Interviewer: The target is an ESAT-6-like protein from Vallitalea: MSKSINVTPETLITQSKNVTTKVEEYETLYKKLISEVESLSSQWKGEGNSAYVTQITAFEPKFRSLQQVLNNYAEFLLKAAKVYRETEGNIVSNAKRLAK

The starting design is a 77-residue minibinder: LIDVLKKILKLLKNIRENLDDFMDDIEPLGETFSDESDDEMVFVVTDDVDDVTPDIDDAIDMLKPALGVVAKKIKKE

Here is the predicted structure of the unmutated complex.
């Protein structure tokens, strides 16, 4: 087993599990955020509250979109692990990204 | 009221940290991948994180002053 910076089938699978775990935590956090913001509506009466609640509630579609992208990324990592096994450990170079 | 605002601020900060953790996990793979097709997936993820991150930062920036104002009103009352 190599360091996390070495790309291996095991490393990719581990990263997929890490992403999945963090996405579950992310979902819990943003859903709780929305719930607490709804609770704010009942506790804080005033026009300033309404604007803030509206702003935070508008985040929910963005939270969901990012959640789906991250889930797709986790699936991508599993597919990459399969490709790496078929090519027997060739490391995908990121030379073009380093030039950035 | 203050308790709810503090919970919201903490949740926003936790989400922000969670996104930073995603970037920390993704960035090493972007450095390791040299294939353009693999780089595209890393780009899609980082692009979407970059899209959400400013909204969270803005909400935190709005909440901190509002929490201070509300806290002052409650203490004066």
């Amino acid at each position: 087993m190599s360091k996390s910076i070495n790309v291996t089938p095991e490393t990719l699978i581990t990263q997929s599990k890490n992403v999945t775990t963090k996405v579950e935590e992310y979902e819990t956090l943003y859903k709780k955020l929305i719930s607490e913001v709804e609770s704010l509506s009942s506790q804080w009466k005033g026009e300033g509250n309404s604007a803030y609640v509206t702003q935070i509630t508008a985040f929910e579609p963005k939270f969901r979109s990012l959640q789906q992208v991250l889930n797709n990324y986790a699936e991508f990592l599993l597919k990459a692990a399969k490709v790496y096994r078929e090519t027997e450990g060739n490391i995908v170079s990121n030379a073009k990204r380093l030039a950035k | 009221l203050i308790d709810v605002l503090k919970k919201i601020l903490k949740l926003l900060k936790n989400i922000r940290e969670n996104l930073d953790d995603f970037m920390d996990d993704i960035e090493p793979l972007g450095e390791t991948f040299s294939d353009e097709s693999d780089d595209e997936m890393v780009f899609v993820v980082t692009d979407d994180v970059d899209d959400v991150t400013p909204d969270i930062d803005d909400a935190i920036d709005m909440l901190k002053p509002a929490l201070g104002v509300v806290a002052k009103k409650i203490k004066k009352e």

Where does it sit?

Designer: Its two helices lie along a largely helical, hydrophobic target surface that includes Y26, L33, L40, Y52, F59 and Y73. Every structure and binding effect here is computed, not measured.

Interviewer: The first round tries N14I and F33V on the binder. N14 touches target L29, and loop residue F33 touches target V7 and L12. Is the variant worth pursuing?

Designer: No, it is predicted to bind worse, and it finds no reliable pose. With no new contacts to examine, either edit could be responsible.

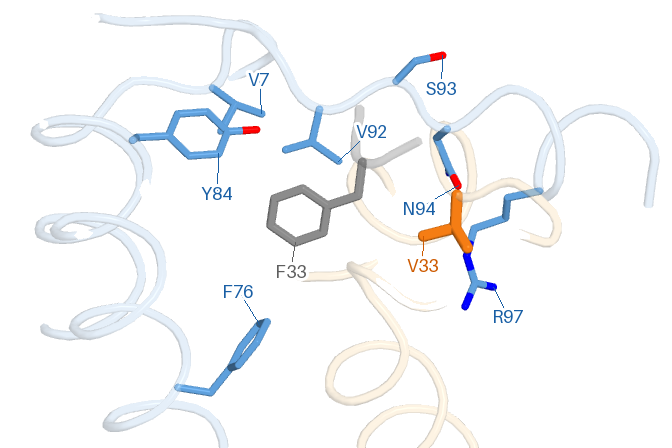
F33V overlaid on the earlier pose near target V7, F76 and Y84, with the old side chain gray, the new one orange and the target blue. Only one of the repeated predictions is pictured each time, with dashes for its possible hydrogen bonds; the text counts only contacts that most of the models share.

Interviewer: Next come I26A, S34N and D48P. I26 meets target Y73, S34 has no lasting partner, and D48 grazes target L66 and V69. Are they predicted to gain affinity?

Designer: No, predicted affinity is about unchanged, so we keep the start. A26 only brushes target Y73, but binder F22 now reaches it, perhaps compensating. P48 rests on target V69.

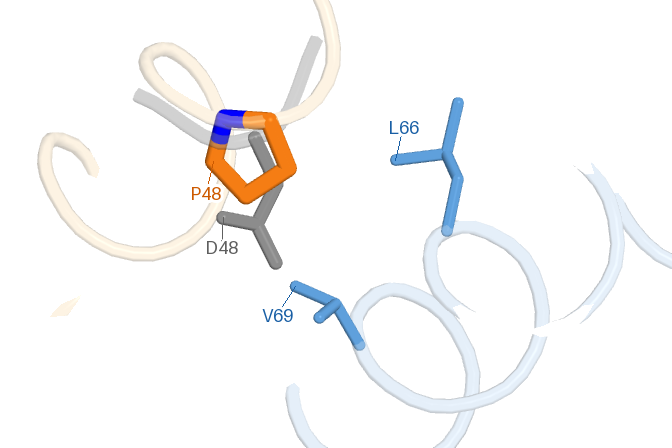
D48P beside target L66 and V69.

Interviewer: T32 hydrogen-bonds to the target's I5 backbone and touches its V7. D55 lies against target F59 and forms a salt bridge with its K62. Is weaker binding predicted with T32E and D55G?

Designer: No, comparable binding is predicted, and neither is kept. The hydrogen bond and salt bridge both vanish, so they seem dispensable here.

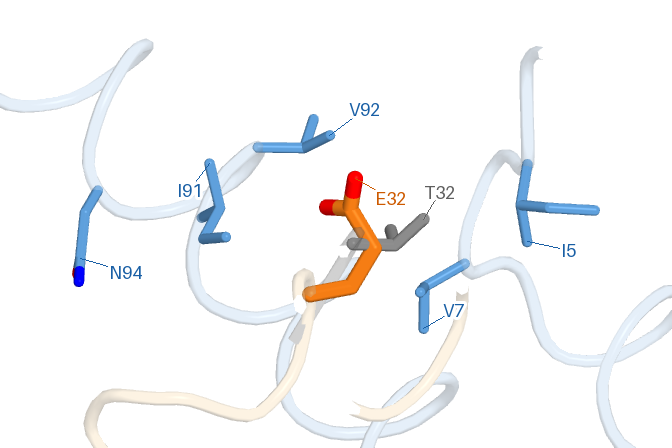
T32E near target I5 and V7.

Interviewer: Take L29I, F43Y and D58S. L29 contacts target Q15 and L77, F43 has no regular partner, and D58 skims target Q55. Is this predicted to be a stronger binder?

Designer: No, it is predicted to be equivalent, so the start stays. I29 loses target L77 but remains hydrophobic, and the other positions hardly engage.

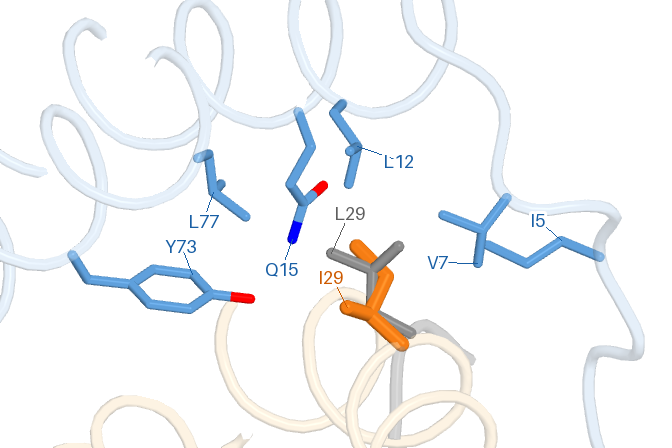
L29I near target L12, Q15 and L77.

Interviewer: Now T32E comes with L63Y, where leucine touches target Y52. Is that worth pursuing?

Designer: Yes, it is predicted to bind better and becomes the running best. Y63 reaches target L40, Y52 and I56 and hydrogen-bonds to the Y52 backbone, while E32 merely grazes the target. Tyrosine's larger ring and hydroxyl are the likelier cause, though no variant isolates them.

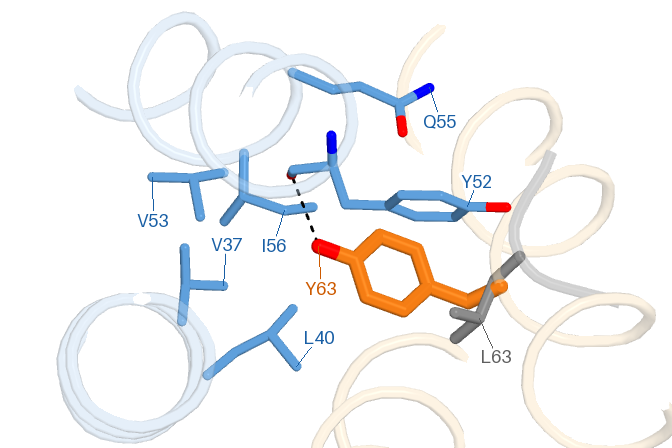
L63Y among target L40, Y52 and I56.

Interviewer: D55G removes the bridge to target K62, and Y63V replaces that tyrosine. Does the pair raise computed affinity?

Designer: No, predicted affinity falls sharply, with no dependable pose, and both are dropped. D55G was tolerated earlier, so I suspect valine, which is short and poorly suited to helices.

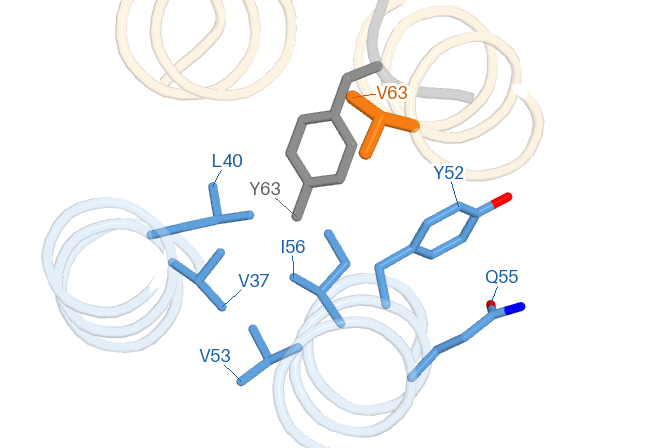
Y63V near target L40, Y52 and I56.

Interviewer: Consider P28W, L29N and A59K. P28 touches target I5, L29 touches target I5, L12 and Q15, and A59 touches target F59. Is the variant expected to bind less well than the running best?

Designer: Yes, much weaker binding is predicted, and we discard the set. No credible pose emerges. Polar asparagine may fit badly in leucine's greasy site, but the edits can't be separated.

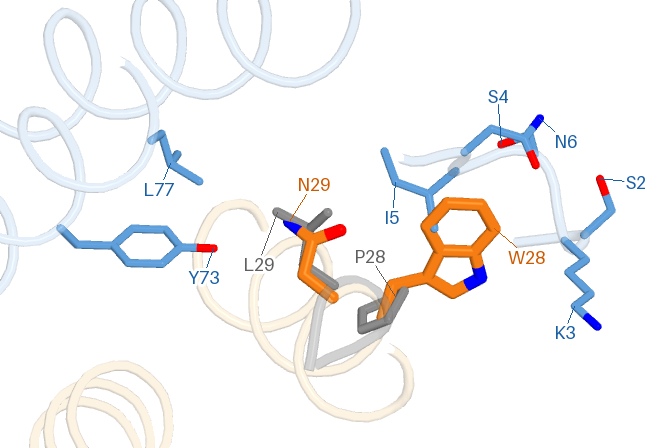
L29N and P28W overlaid on the earlier pose near target I5, Y73 and L77.

Interviewer: What about L11F, V44P and M62Y? L11 sits against target L29, K32 and L33, V44 brushes target V69, and M62 meets target A51, Y52 and Q55. Is the variant modelled as stronger?

Designer: No, it is predicted to be weaker and isn't kept. F11 trades target L29 for E36, Y62 loses target A51, and binder D38 and M41 lose target F76. Proline may distort the second helix nearby.

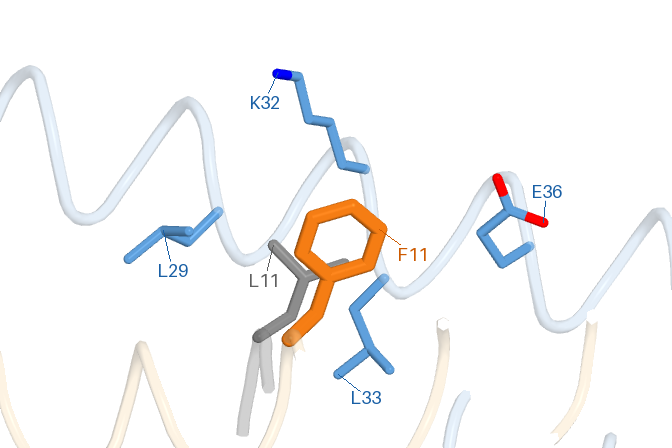
L11F beside target L29, K32, L33 and E36.

Interviewer: D25E and D55E lengthen the acids paired with target K22 and K62, and Y63L swaps the tyrosine by target Y52 back to leucine. Are they worth pursuing?

Designer: No, predicted binding is worse, so the running best stands. E55 keeps its bridge, but E25 doesn't. L63 gives up the hydrogen bond and target L40 and I56. Either loss could matter.

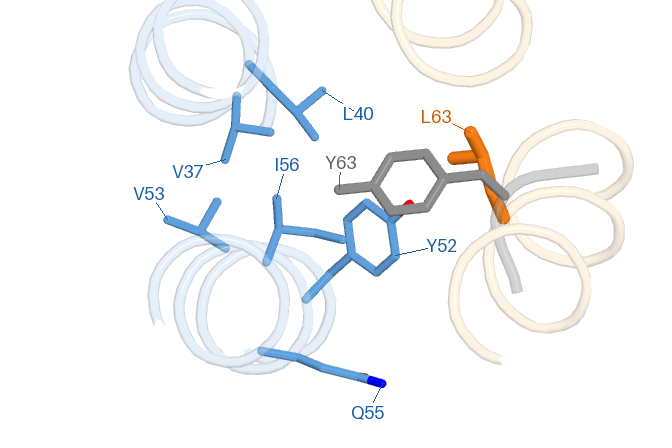
Y63L near target L40, Y52 and I56.

Interviewer: Then F33I and D39E. F33 now touches target V7, L12 and F76, while D39 has no consistent partner. Is a gain in affinity predicted?

Designer: No, modelled affinity is essentially the same, and neither is adopted. I33 makes no lasting contact, so the ring looks optional. Its loss alone probably doesn't explain the first round.

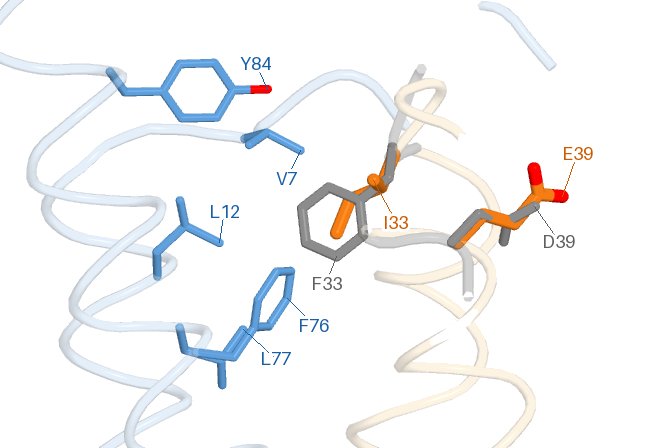
F33I and D39E near target V7, L12 and F76.

Interviewer: Try L1M, V4Q and L19R. L1 touches target W44 and makes a backbone hydrogen bond with its Q43. V4 meets target S39 and L40, and L19 meets target Y26. Is poorer binding expected?

Designer: Yes, weaker binding is predicted, and we drop them. Q4 gains hydrogen bonds to target E36 and S39, but M1 loses the bond to target Q43 and R19 leaves target Y26. A charge may be unwelcome at that hydrophobic position.

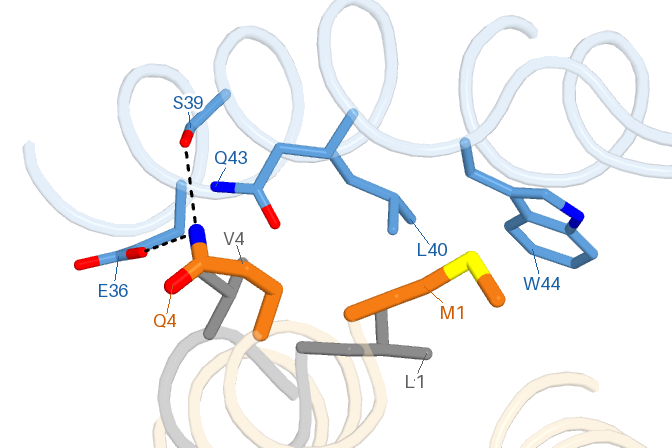
V4Q and L1M near target E36, S39, Q43 and W44.

Interviewer: With K7I, V49Q and M62F, the old residues touch target E36, target L66 and the patch around target Y52, respectively. Is this predicted to bind more strongly?

Designer: No, it is predicted to be far weaker, without a trustworthy pose, and is set aside. Glutamine at a hydrophobic contact or a rigid ring replacing flexible methionine could be the trouble.

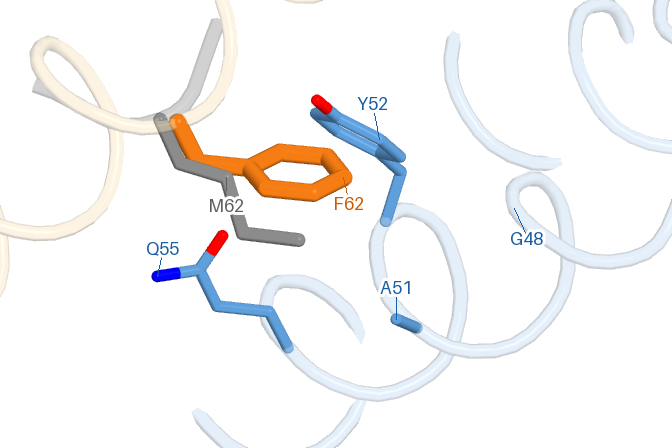
M62F overlaid on the earlier pose near target A51, Y52 and Q55.

Interviewer: Next are P28W, S34P and D38I. P28 rests on target I5, S34 has no stable contact, and D38 sits against target F76. Are these worth pursuing?

Designer: Yes, predicted binding improves, giving a new running best. W28 lies on target T11 and Q15, and binder F33 reaches target Y84. Isoleucine plausibly suits target F76 better than an acid does, and proline may stiffen the loop, but the credit is shared.

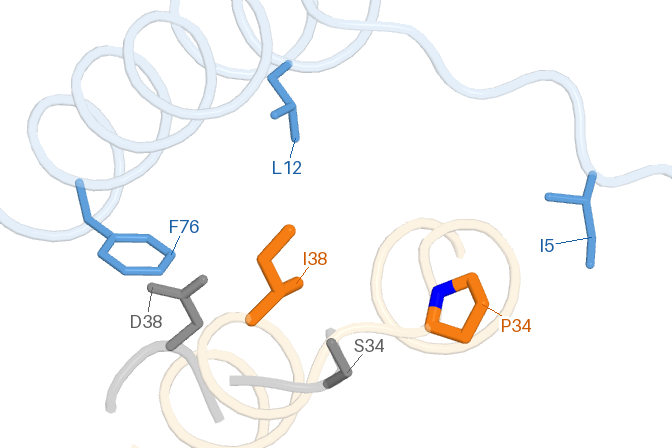
D38I and S34P near target I5, L12 and F76.

Interviewer: Now V4K, F22L and D48S. V4 touches target L40, F22 touches target V19, K22, V23 and L70, and D48 touches target V69. Do they increase modelled affinity?

Designer: Yes, computed affinity improves, and all carry forward. K4 forms a salt bridge with target E36 and a hydrogen bond with its S39. L22 retains only target V19 and K22, and S48 stays on target V69. The new charge pair may help, though it isn't tested alone.

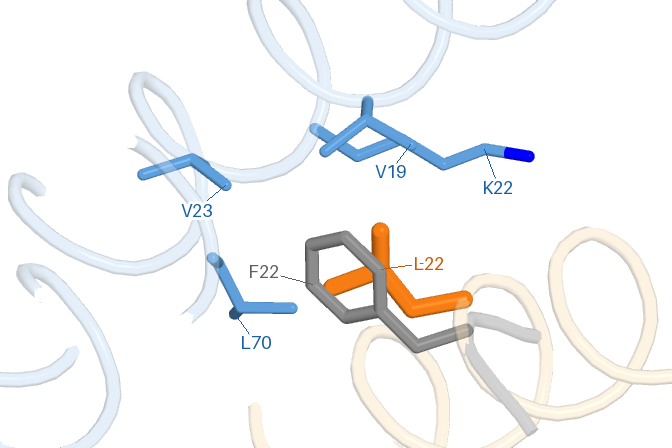
F22L among target V19, K22, V23 and L70.

Interviewer: In L1Q, A59K and A66L, the old residues touch target W44, F59 and Y52, respectively. Is weaker binding predicted?

Designer: No, better binding is expected, and this becomes the running best. K59 lies along target I56 and F59 and hydrogen-bonds to its Q55. L66 spans target W44 and Y52, and Q1 stays on W44. The longer side chains probably fill space the alanines left open. With P28W and A59K both accommodated, suspicion for their earlier setback shifts toward L29N.

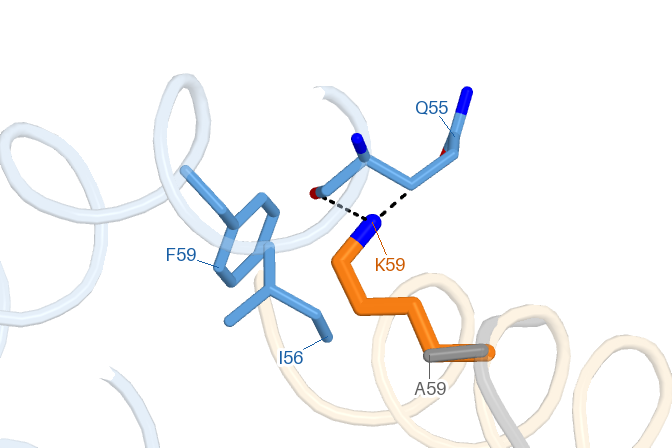
A59K beside target Q55, I56 and F59.

Interviewer: I26A comes with V49I. I26 contacts target Y73, and V49 now only grazes target L66 and L70. Is this computed to be stronger?

Designer: No, the prediction is equivalent, so neither is kept. A26 still touches target Y73 and I49 sits more snugly on those leucines. Lost and added bulk may cancel, or matter little.

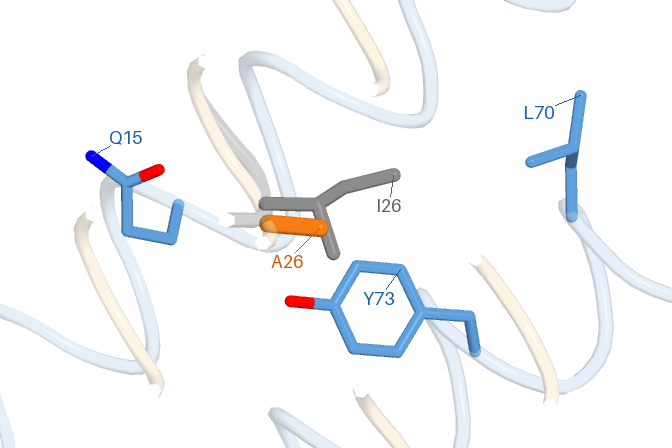
I26A near target Q15, L70 and Y73.

Interviewer: And D21G with E31T? D21 touches target K22, and E31 has no persistent contact. Are they worth pursuing?

Designer: Not for binding, which is predicted to stay about level. G21 scarcely reaches target K22, but binder D25 may already satisfy that charge.

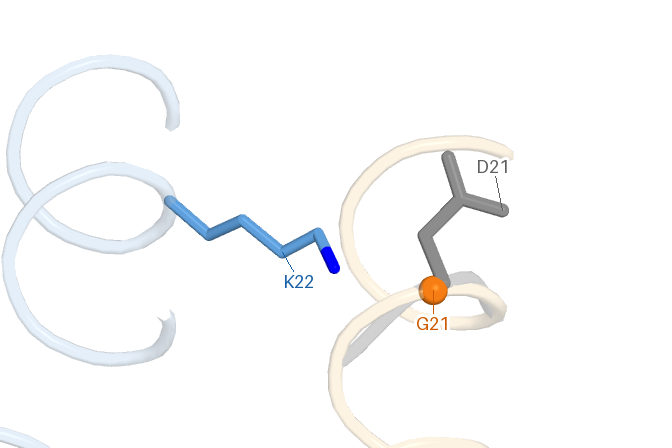
D21G beside target K22.

Interviewer: Which design comes out best overall?

Designer: The one carrying L1Q, V4K, F22L, P28W, T32E, S34P, D38I, D48S, A59K, L63Y and A66L. It has a confidently modelled interface and is predicted to bind far better than the start: QIDKLKKILKLLKNIRENLDDLMDDIEWLGEEFPDESIDEMVFVVTDSVDDVTPDIDDKIDMYKPLLGVVAKKIKKE

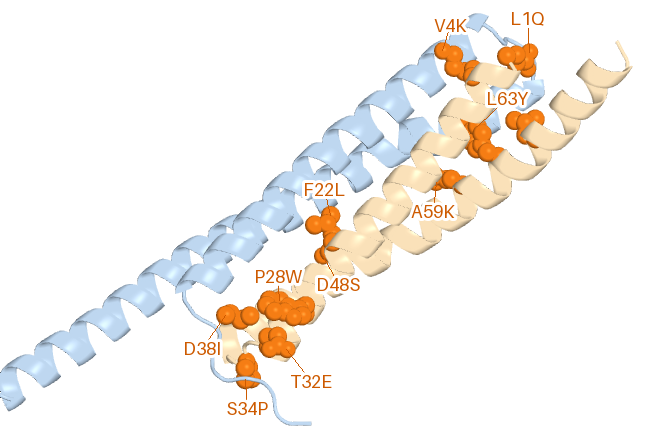
The final complex, target pale blue and binder pale orange, with side chains that differ from the start as orange spheres.

Interviewer: So what does this target want?

Designer: The predictions favor a long hydrophobic face. Binder I8, L11, I15 and L19 cover the stretch from target Y26 to L40, although position 8 and position 15 were never varied. Binder L29, I38 and M41 cover target L12, Y73, F76 and L77. Around target Y52, the predictions favor tyrosine at binder position 63, leucine at 66 and lysine at 59, whose long chain packs while its tip hydrogen-bonds. At the edges, binder K4 and D25 complement target E36 and K22.

They disfavor variants with smaller side chains at binder position 63, polar ones at 19, 29 or 49, rings at 62, or proline at 44. Those edits all came in groups, so each warning is an inference.